Scientist: The target is a YCII-related domain-containing protein from the Patescibacteria group, possibly just one domain of it: MKFLVTYQMPHTGMDSWMQLPEEERKSQEAKMQSEWNAWMEQHKSAIVETAGVGKPKRITAAGVEDSRNDIMMYSFVEADSLEAAAEMFKDHPHFGIPEGWIEVMFVNKEIN

The starting minibinder is: SKEEERRRKMKEFLREEVDKRSKKKGEPPEASYPAAFLALMAIAYDEFMGPGGKLYDSKDELFDDFKEILNEVVFNDN

Predicted starting complex, target first:
Amino acid sequence: MKFLVTYQMPHTGMDSWMQLPEEERKSQEAKMQSEWNAWMEQHKSAIVETAGVGKPKRITAAGVEDSRNDIMMYSFVEADSLEAAAEMFKDHPHFGIPEGWIEVMFVNKEIN
Amino acid sequence: SKEEERRRKMKEFLREEVDKRSKKKGEPPEASYPAAFLALMAIAYDEFMGPGGKLYDSKDELFDDFKEILNEVVFNDN
């Protein structure tokens, strides 16, 4: 079963990050890099893809406009159930980001 | 425009910083994107919101541009 995972980082979390002392930020950056690398290696057989995303556009019948959401990255992962997919992320390094959170949802079938 | 000019400056700055980080780490820029995001956000903030750097009127504008442009530099220029 395939699941979409979104890694959320609110602007208030970015503000909190900026309020940390420089030495603490450097320590947390090194920790983030190490733990992400380890997590990706641990789960590599289940991870289909992972990428960063940029600033969105919002499209309605009225047209196209610049938009904002909190998504910084996404993954597609494989697991036996939604509960199993969510369990993969229980202690994920993303929670080292102030106010960081993750959302996991089932991807039923592609529309060709 | 003022917005086009500041985006150009942010992009030029982030290209340079991403390249330096990738070279120092000995890995492609996307390999440590979460850590790079956090590290480079602080550097960009100091560069463009610090004393004498008044290119951005608000933190939200800087964060929006940073997120968009870092993604472009890391995934489109690699």

How does it sit?

Colleague: Every structure and outcome here is a computed prediction, not a measurement. The binder's second helix lays Pro34, Phe37, Leu38 and Met41 on a methionine-rich target surface that includes Trp17 and Trp36. On its third helix, Phe63 rests against target His11 and Met14, Asp64 pairs with target Arg68, and Lys67 hydrogen-bonds to the target backbone.

Scientist: The first trial is E27Y+S32A+A42P. Binder Glu27 and Ser32 contact target Gln33, and Ala42 meets target Met18 and Arg25. What happens?

Colleague: Computed binding goes up, making this the incumbent, the design to beat. Tyr27 lies against target Gln33 and Asn37, Ala32 only grazes Gln33, and Pro42 adds target Trp17. Binder Glu30 and Ala31 also gain contacts. The extra packing may help, but this trial cannot single out a substitution.

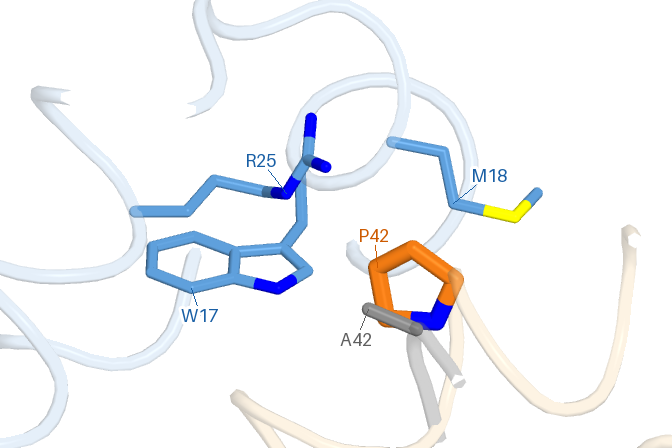
A42P beside target Trp17, Met18 and Arg25, with the old side chain gray, the new one orange and target residues blue. Only one of the repeated predictions is pictured each time, with dashes for its possible hydrogen bonds; a bond that most other predictions lack is treated as absent in the text.

Scientist: What about A39S+D64L? Ala39 touches target Glu29, while Asp64 hydrogen-bonds to target His11, touches Lys55 and forms a salt bridge with Arg68.

Colleague: It ranks worse. Ser39 gains a hydrogen bond to target Glu29, but Leu64 merely leans on Arg68. Losing a carboxylate beside these polar and basic target residues probably outweighs the new bond.

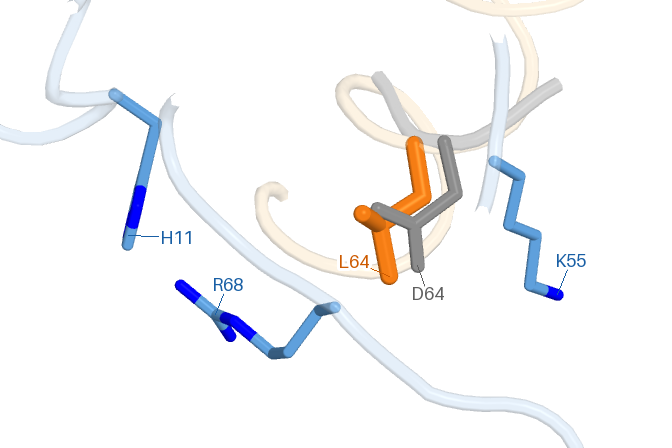
D64L with target His11, Lys55 and Arg68.

Scientist: In Y27N+L38M, the tyrosine was against target Gln33 and Asn37, and the leucine against target Trp17, Met32 and Ile97. How does it compare?

Colleague: Predicted binding is about the same, so the incumbent stays. Asn27 hydrogen-bonds to target Asn37. Met38 loses target Met32 but retains Ile97 and Trp17, including a backbone hydrogen bond to the latter. One flexible hydrophobic side chain may reasonably stand in for another here.

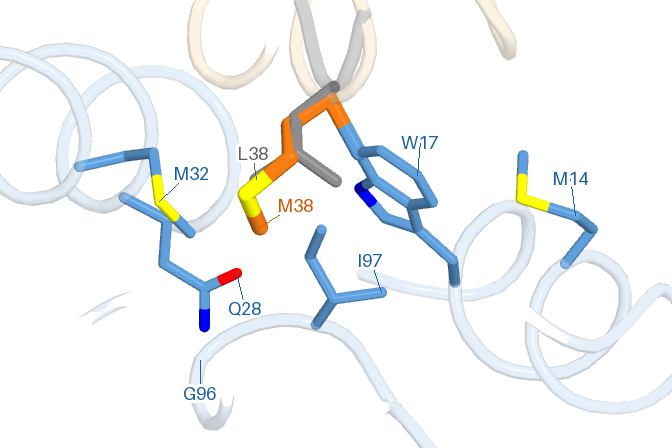
L38M among target Met14, Trp17, Met32 and Ile97.

Scientist: And F37L+K59S+K67Y? Phe37 contacts target Met9, Met14 and Met72, Lys59 pairs with target Asp15, and Lys67 bonds to the target backbone at Asn69 and Ile71.

Colleague: The combination is predicted to weaken binding. Leu37 reaches only target Met9, Ser59 has no lasting partner, and Tyr67 trades the backbone bonds for packing against target Met9 and His11. Any of these losses could be responsible.

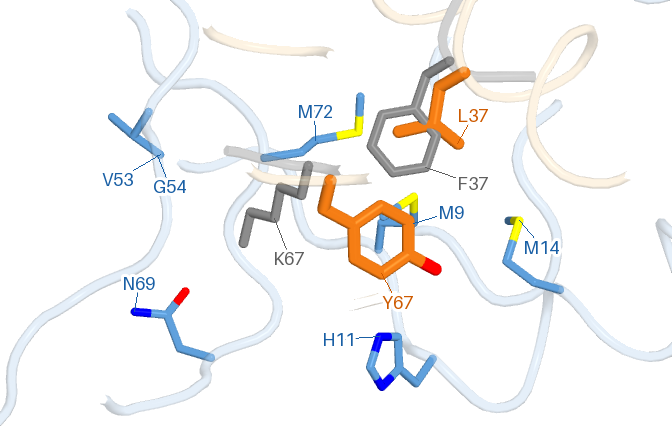
K67Y and F37L near target Met9, His11, Met14, Asn69 and Met72.

Scientist: F37V+L38F+D60W changes Phe37 on those three methionines, Leu38 on target Trp17, Met32 and Ile97, and Asp60 beside target Arg68. What follows?

Colleague: Computed binding goes down. Val37 keeps only target Met9, Phe38 exchanges target Met32 for Met9, and Trp60 meets target His11. Both smaller replacements for binder Phe37 cover less of the methionine patch, which suggests the ring matters, though neither comes alone.

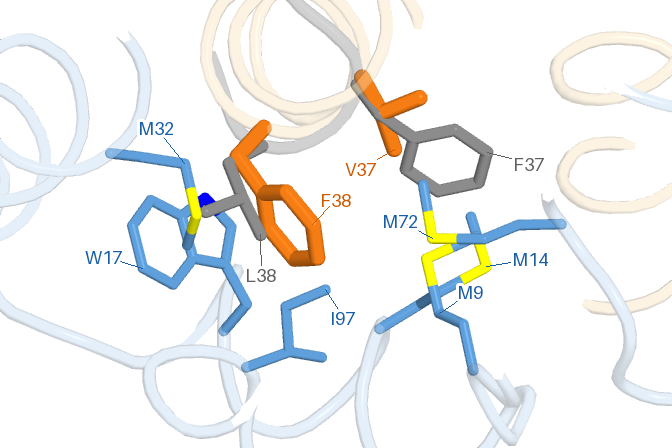
L38F and F37V with target Met9, Met14, Trp17, Met32, Met72 and Ile97.

Scientist: How does Y27H+P42Y fare? Tyr27 rests on target Gln33 and Asn37, and Pro42 on target Trp17, Met18 and Arg25.

Colleague: Predicted binding is weaker. His27 hydrogen-bonds to target Gln33, but Tyr42 misses target Trp17, and binder Glu30 and Ala31 lose packing. A bulky ring may fit position 42 less well than compact proline, although the histidine could also contribute.

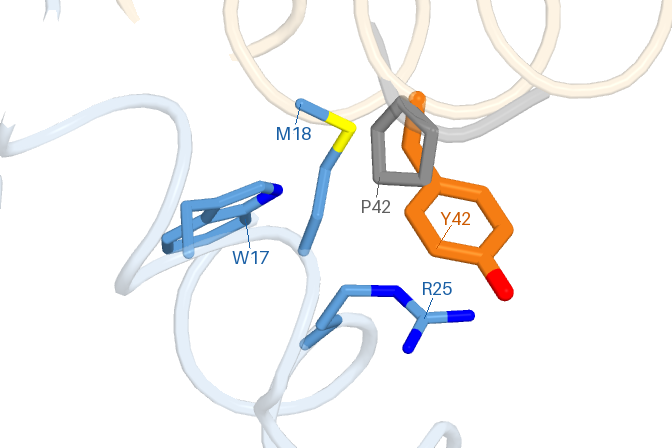
P42Y beside target Trp17, Met18 and Arg25.

Scientist: Y27E alone puts the starting glutamate in place of the tyrosine on target Gln33 and Asn37. What does that do?

Colleague: It is predicted to boost binding and becomes the incumbent. Glu27 hydrogen-bonds to target Gln33, and binder Pro28 settles against target Met40. Histidine also bonds to that glutamine, so the bond may be only part of the reason, with the loop's fit supplying the rest. The first trial's gain now seems to belong to S32A, A42P or both.

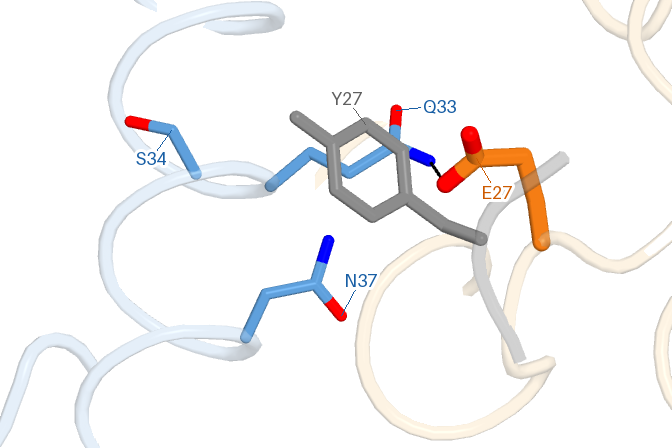
Y27E with target Gln33, Ser34 and Asn37.

Scientist: Take I43R+K67I. Binder Ile43 has no persistent target contact, and Lys67 holds the target backbone at Asn69 and Ile71.

Colleague: That ranks far worse. Arg43 finds no stable partner either, and Ile67 touches target Met14 but has no side-chain donor for the backbone bonds. Binder Pro28 and Glu30 also come away from target Met40, suggesting a disturbance well beyond the substituted sites.

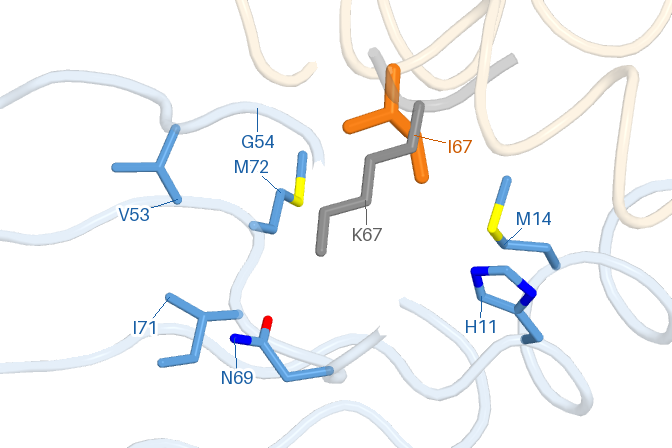
K67I near target Met14, Asn69 and Ile71.

Scientist: What of A32V+E68K+N71I? Ala32 grazes target Gln33, Glu68 lies against target Lys55, and Asn71 against target Gly52 and Val53.

Colleague: Computed binding goes down sharply. Val32 still hardly reaches the target, Lys68 only brushes target Lys55, and Ile71 adds target Gly54. Binder Glu27 also loses its hydrogen bond. Repulsion between the two lysines is a plausible cause, as is losing a polar side chain beside the target backbone.

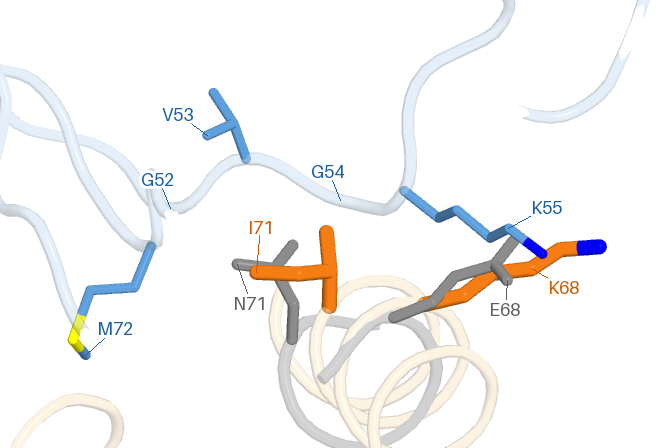
N71I and E68K with target Gly52, Val53, Gly54 and Lys55.

Scientist: E30V replaces a glutamate lying against target Met40 and Thr50. What is the result?

Colleague: It is predicted to diminish binding. Val30 keeps both partners and adds target Trp36 and Met73, but binder Pro28 loses target Met40 and binder Ala31 loses target Trp36. The branched valine may gain its contacts at its neighbours' expense.

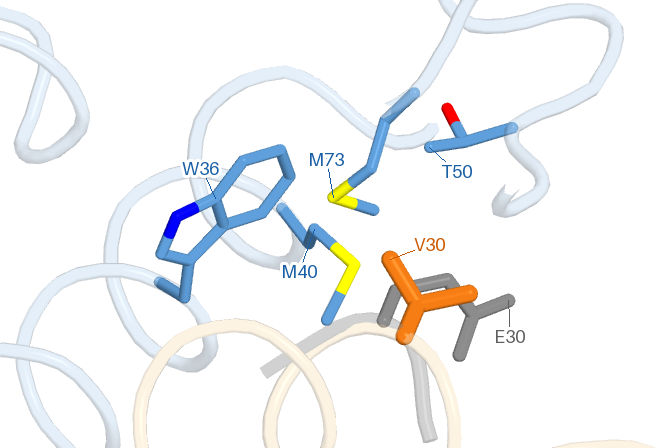
E30V among target Trp36, Met40, Thr50 and Met73.

Scientist: And K67I by itself, at the lysine bonded to the backbone of target Asn69 and Ile71?

Colleague: Predicted binding is weaker. Ile67 nestles against target Met9 and Met14, which apparently does not repay the lost hydrogen bonds. The drop is smaller than with I43R included, so that arginine probably carries a cost of its own, though no direct contact explains it.

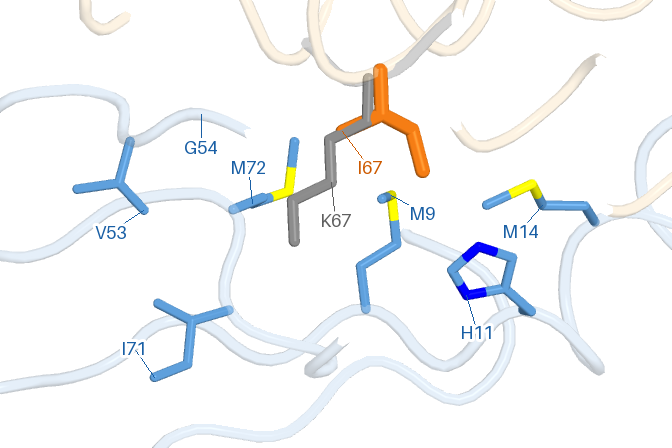
K67I with target Met9, Met14 and Ile71.

Scientist: A31L+F63P+K67N changes that same lysine, along with Ala31 on target Gln33 and Trp36, and Phe63 on target His11, Met14 and Met18. How does it rank?

Colleague: Far worse. The binder cannot be placed reliably, so there are no new contacts to interpret. Proline could disrupt the third helix while removing an aromatic contact, but the other substitutions may share the blame.

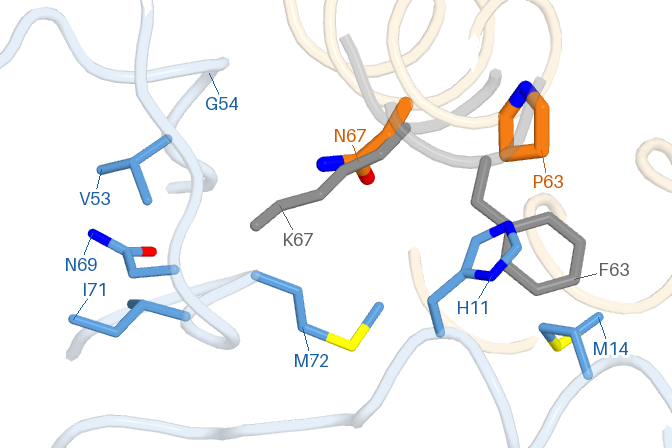
K67N and F63P with target His11, Met14, Asn69 and Ile71.

Scientist: In Y33L+D60E, the tyrosine was touching target Met72 and Met73, and the aspartate target Arg68. What comes of it?

Colleague: Computed binding is essentially unchanged, and the incumbent stays. Leu33 keeps both methionines, so hydrophobic bulk may suffice there. Glu60 forms a salt bridge with target Arg68, while binder Asp64 loses its hydrogen bond to target His11. Gains and losses may cancel.

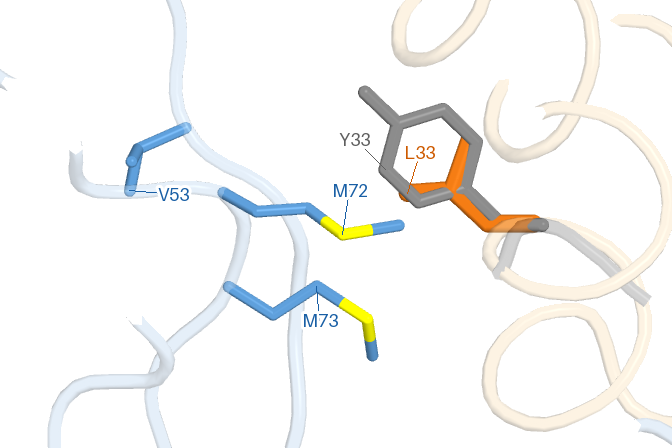
Y33L beside target Val53, Met72 and Met73.

Scientist: How about A31R+M41V? Ala31 sits against target Gln33 and Trp36, and Met41 against target Met14.

Colleague: The pair is predicted to weaken binding. Arg31 only skims target Asn37, Val41 shifts to target Met18, and binder Pro28 and Glu30 lose their packing. Arginine may be too large for the alanine's place, though shortening the methionine could matter too.

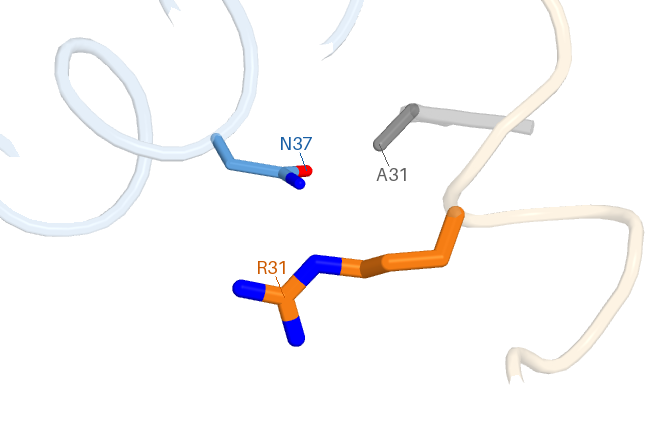
A31R near target Asn37, with the old binder laid onto the new pose.

Scientist: R21T+E68D changes Arg21, which forms a salt bridge with target Glu29, and Glu68, which rests on target Lys55. What happens?

Colleague: Predicted binding is stronger, and this becomes the incumbent. Thr21 makes no lasting contact, while Asp68 fits against target Gly54 and Lys55 and hydrogen-bonds to the latter's backbone. Binder Asn71 gains a bond to the backbone of target Met72, and binder Met41 reaches target Trp17. The shorter acid may seat the third helix more closely, but its effect cannot be separated from that of R21T.

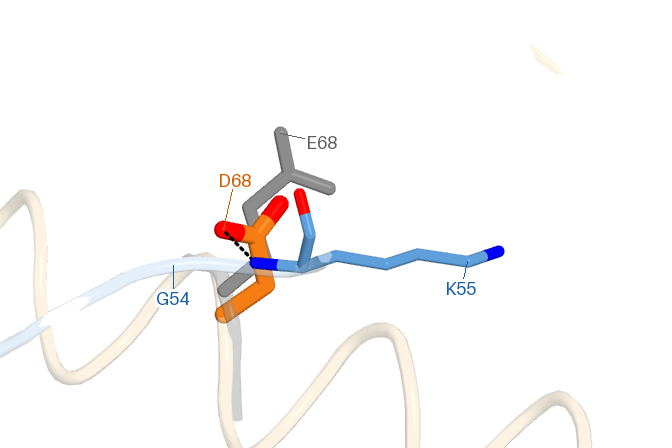
E68D with target Gly54 and Lys55.

Scientist: And A39G+Y45W+F63S? Ala39 meets target Glu29, Tyr45 target Met18, and Phe63 target His11, Met14 and Met18.

Colleague: Computed binding goes down steeply, and the binder's placement is too uncertain to read contacts from. Glycine may loosen the second helix, and serine removes a large hydrophobic surface. Both trials that replace binder Phe63 lose a dependable pose, which points to that ring without isolating it.

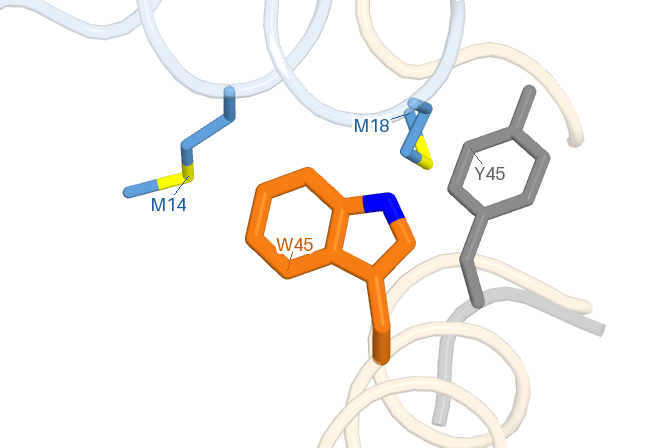
Y45W near target Met14 and Met18, with the variant laid onto the earlier design's pose.

Scientist: Which design ranks best overall?

Colleague: The one carrying R21T+S32A+A42P+E68D. It ranks far better than the start, and its predicted interface is confident. Its sequence is: SKEEERRRKMKEFLREEVDKTSKKKGEPPEAAYPAAFLALMPIAYDEFMGPGGKLYDSKDELFDDFKDILNEVVFNDN

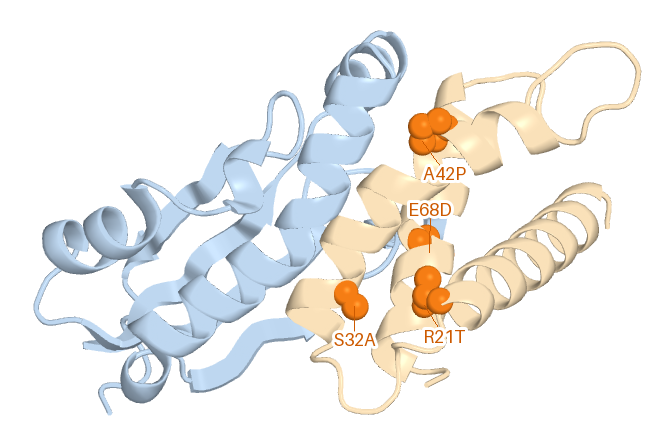
The whole final complex, with the target pale blue, the binder pale orange and side chains that differ from the start as orange spheres.

Scientist: What does this target want from a binder?

Colleague: The predictions favor hydrophobic cover for its methionines and tryptophans, supplied by binder Pro34, Phe37, Leu38, Met41 and Phe63, with compact residues at 31, 32 and 42. Leucine at binder position 33 and methionine at 38 appear tolerated.

Around that core they favor polar partners: binder Glu27 for target Gln33, Asp64 for target His11 and Arg68, and Lys67, Asp68 and Asn71 for the target backbone. Single substitutions support binder Glu27, Glu30 and Lys67 most directly, while the other preferences are inferred from contacts or combined changes.

On the binder, the predictions argue against shrinking the rings at 37 and 63, adding bulk at 31 or 42, and placing positive charge at 43 or 68. They also disfavor swapping the polar side chains at 30, 64 and 67 for hydrophobic ones, even where that adds packing.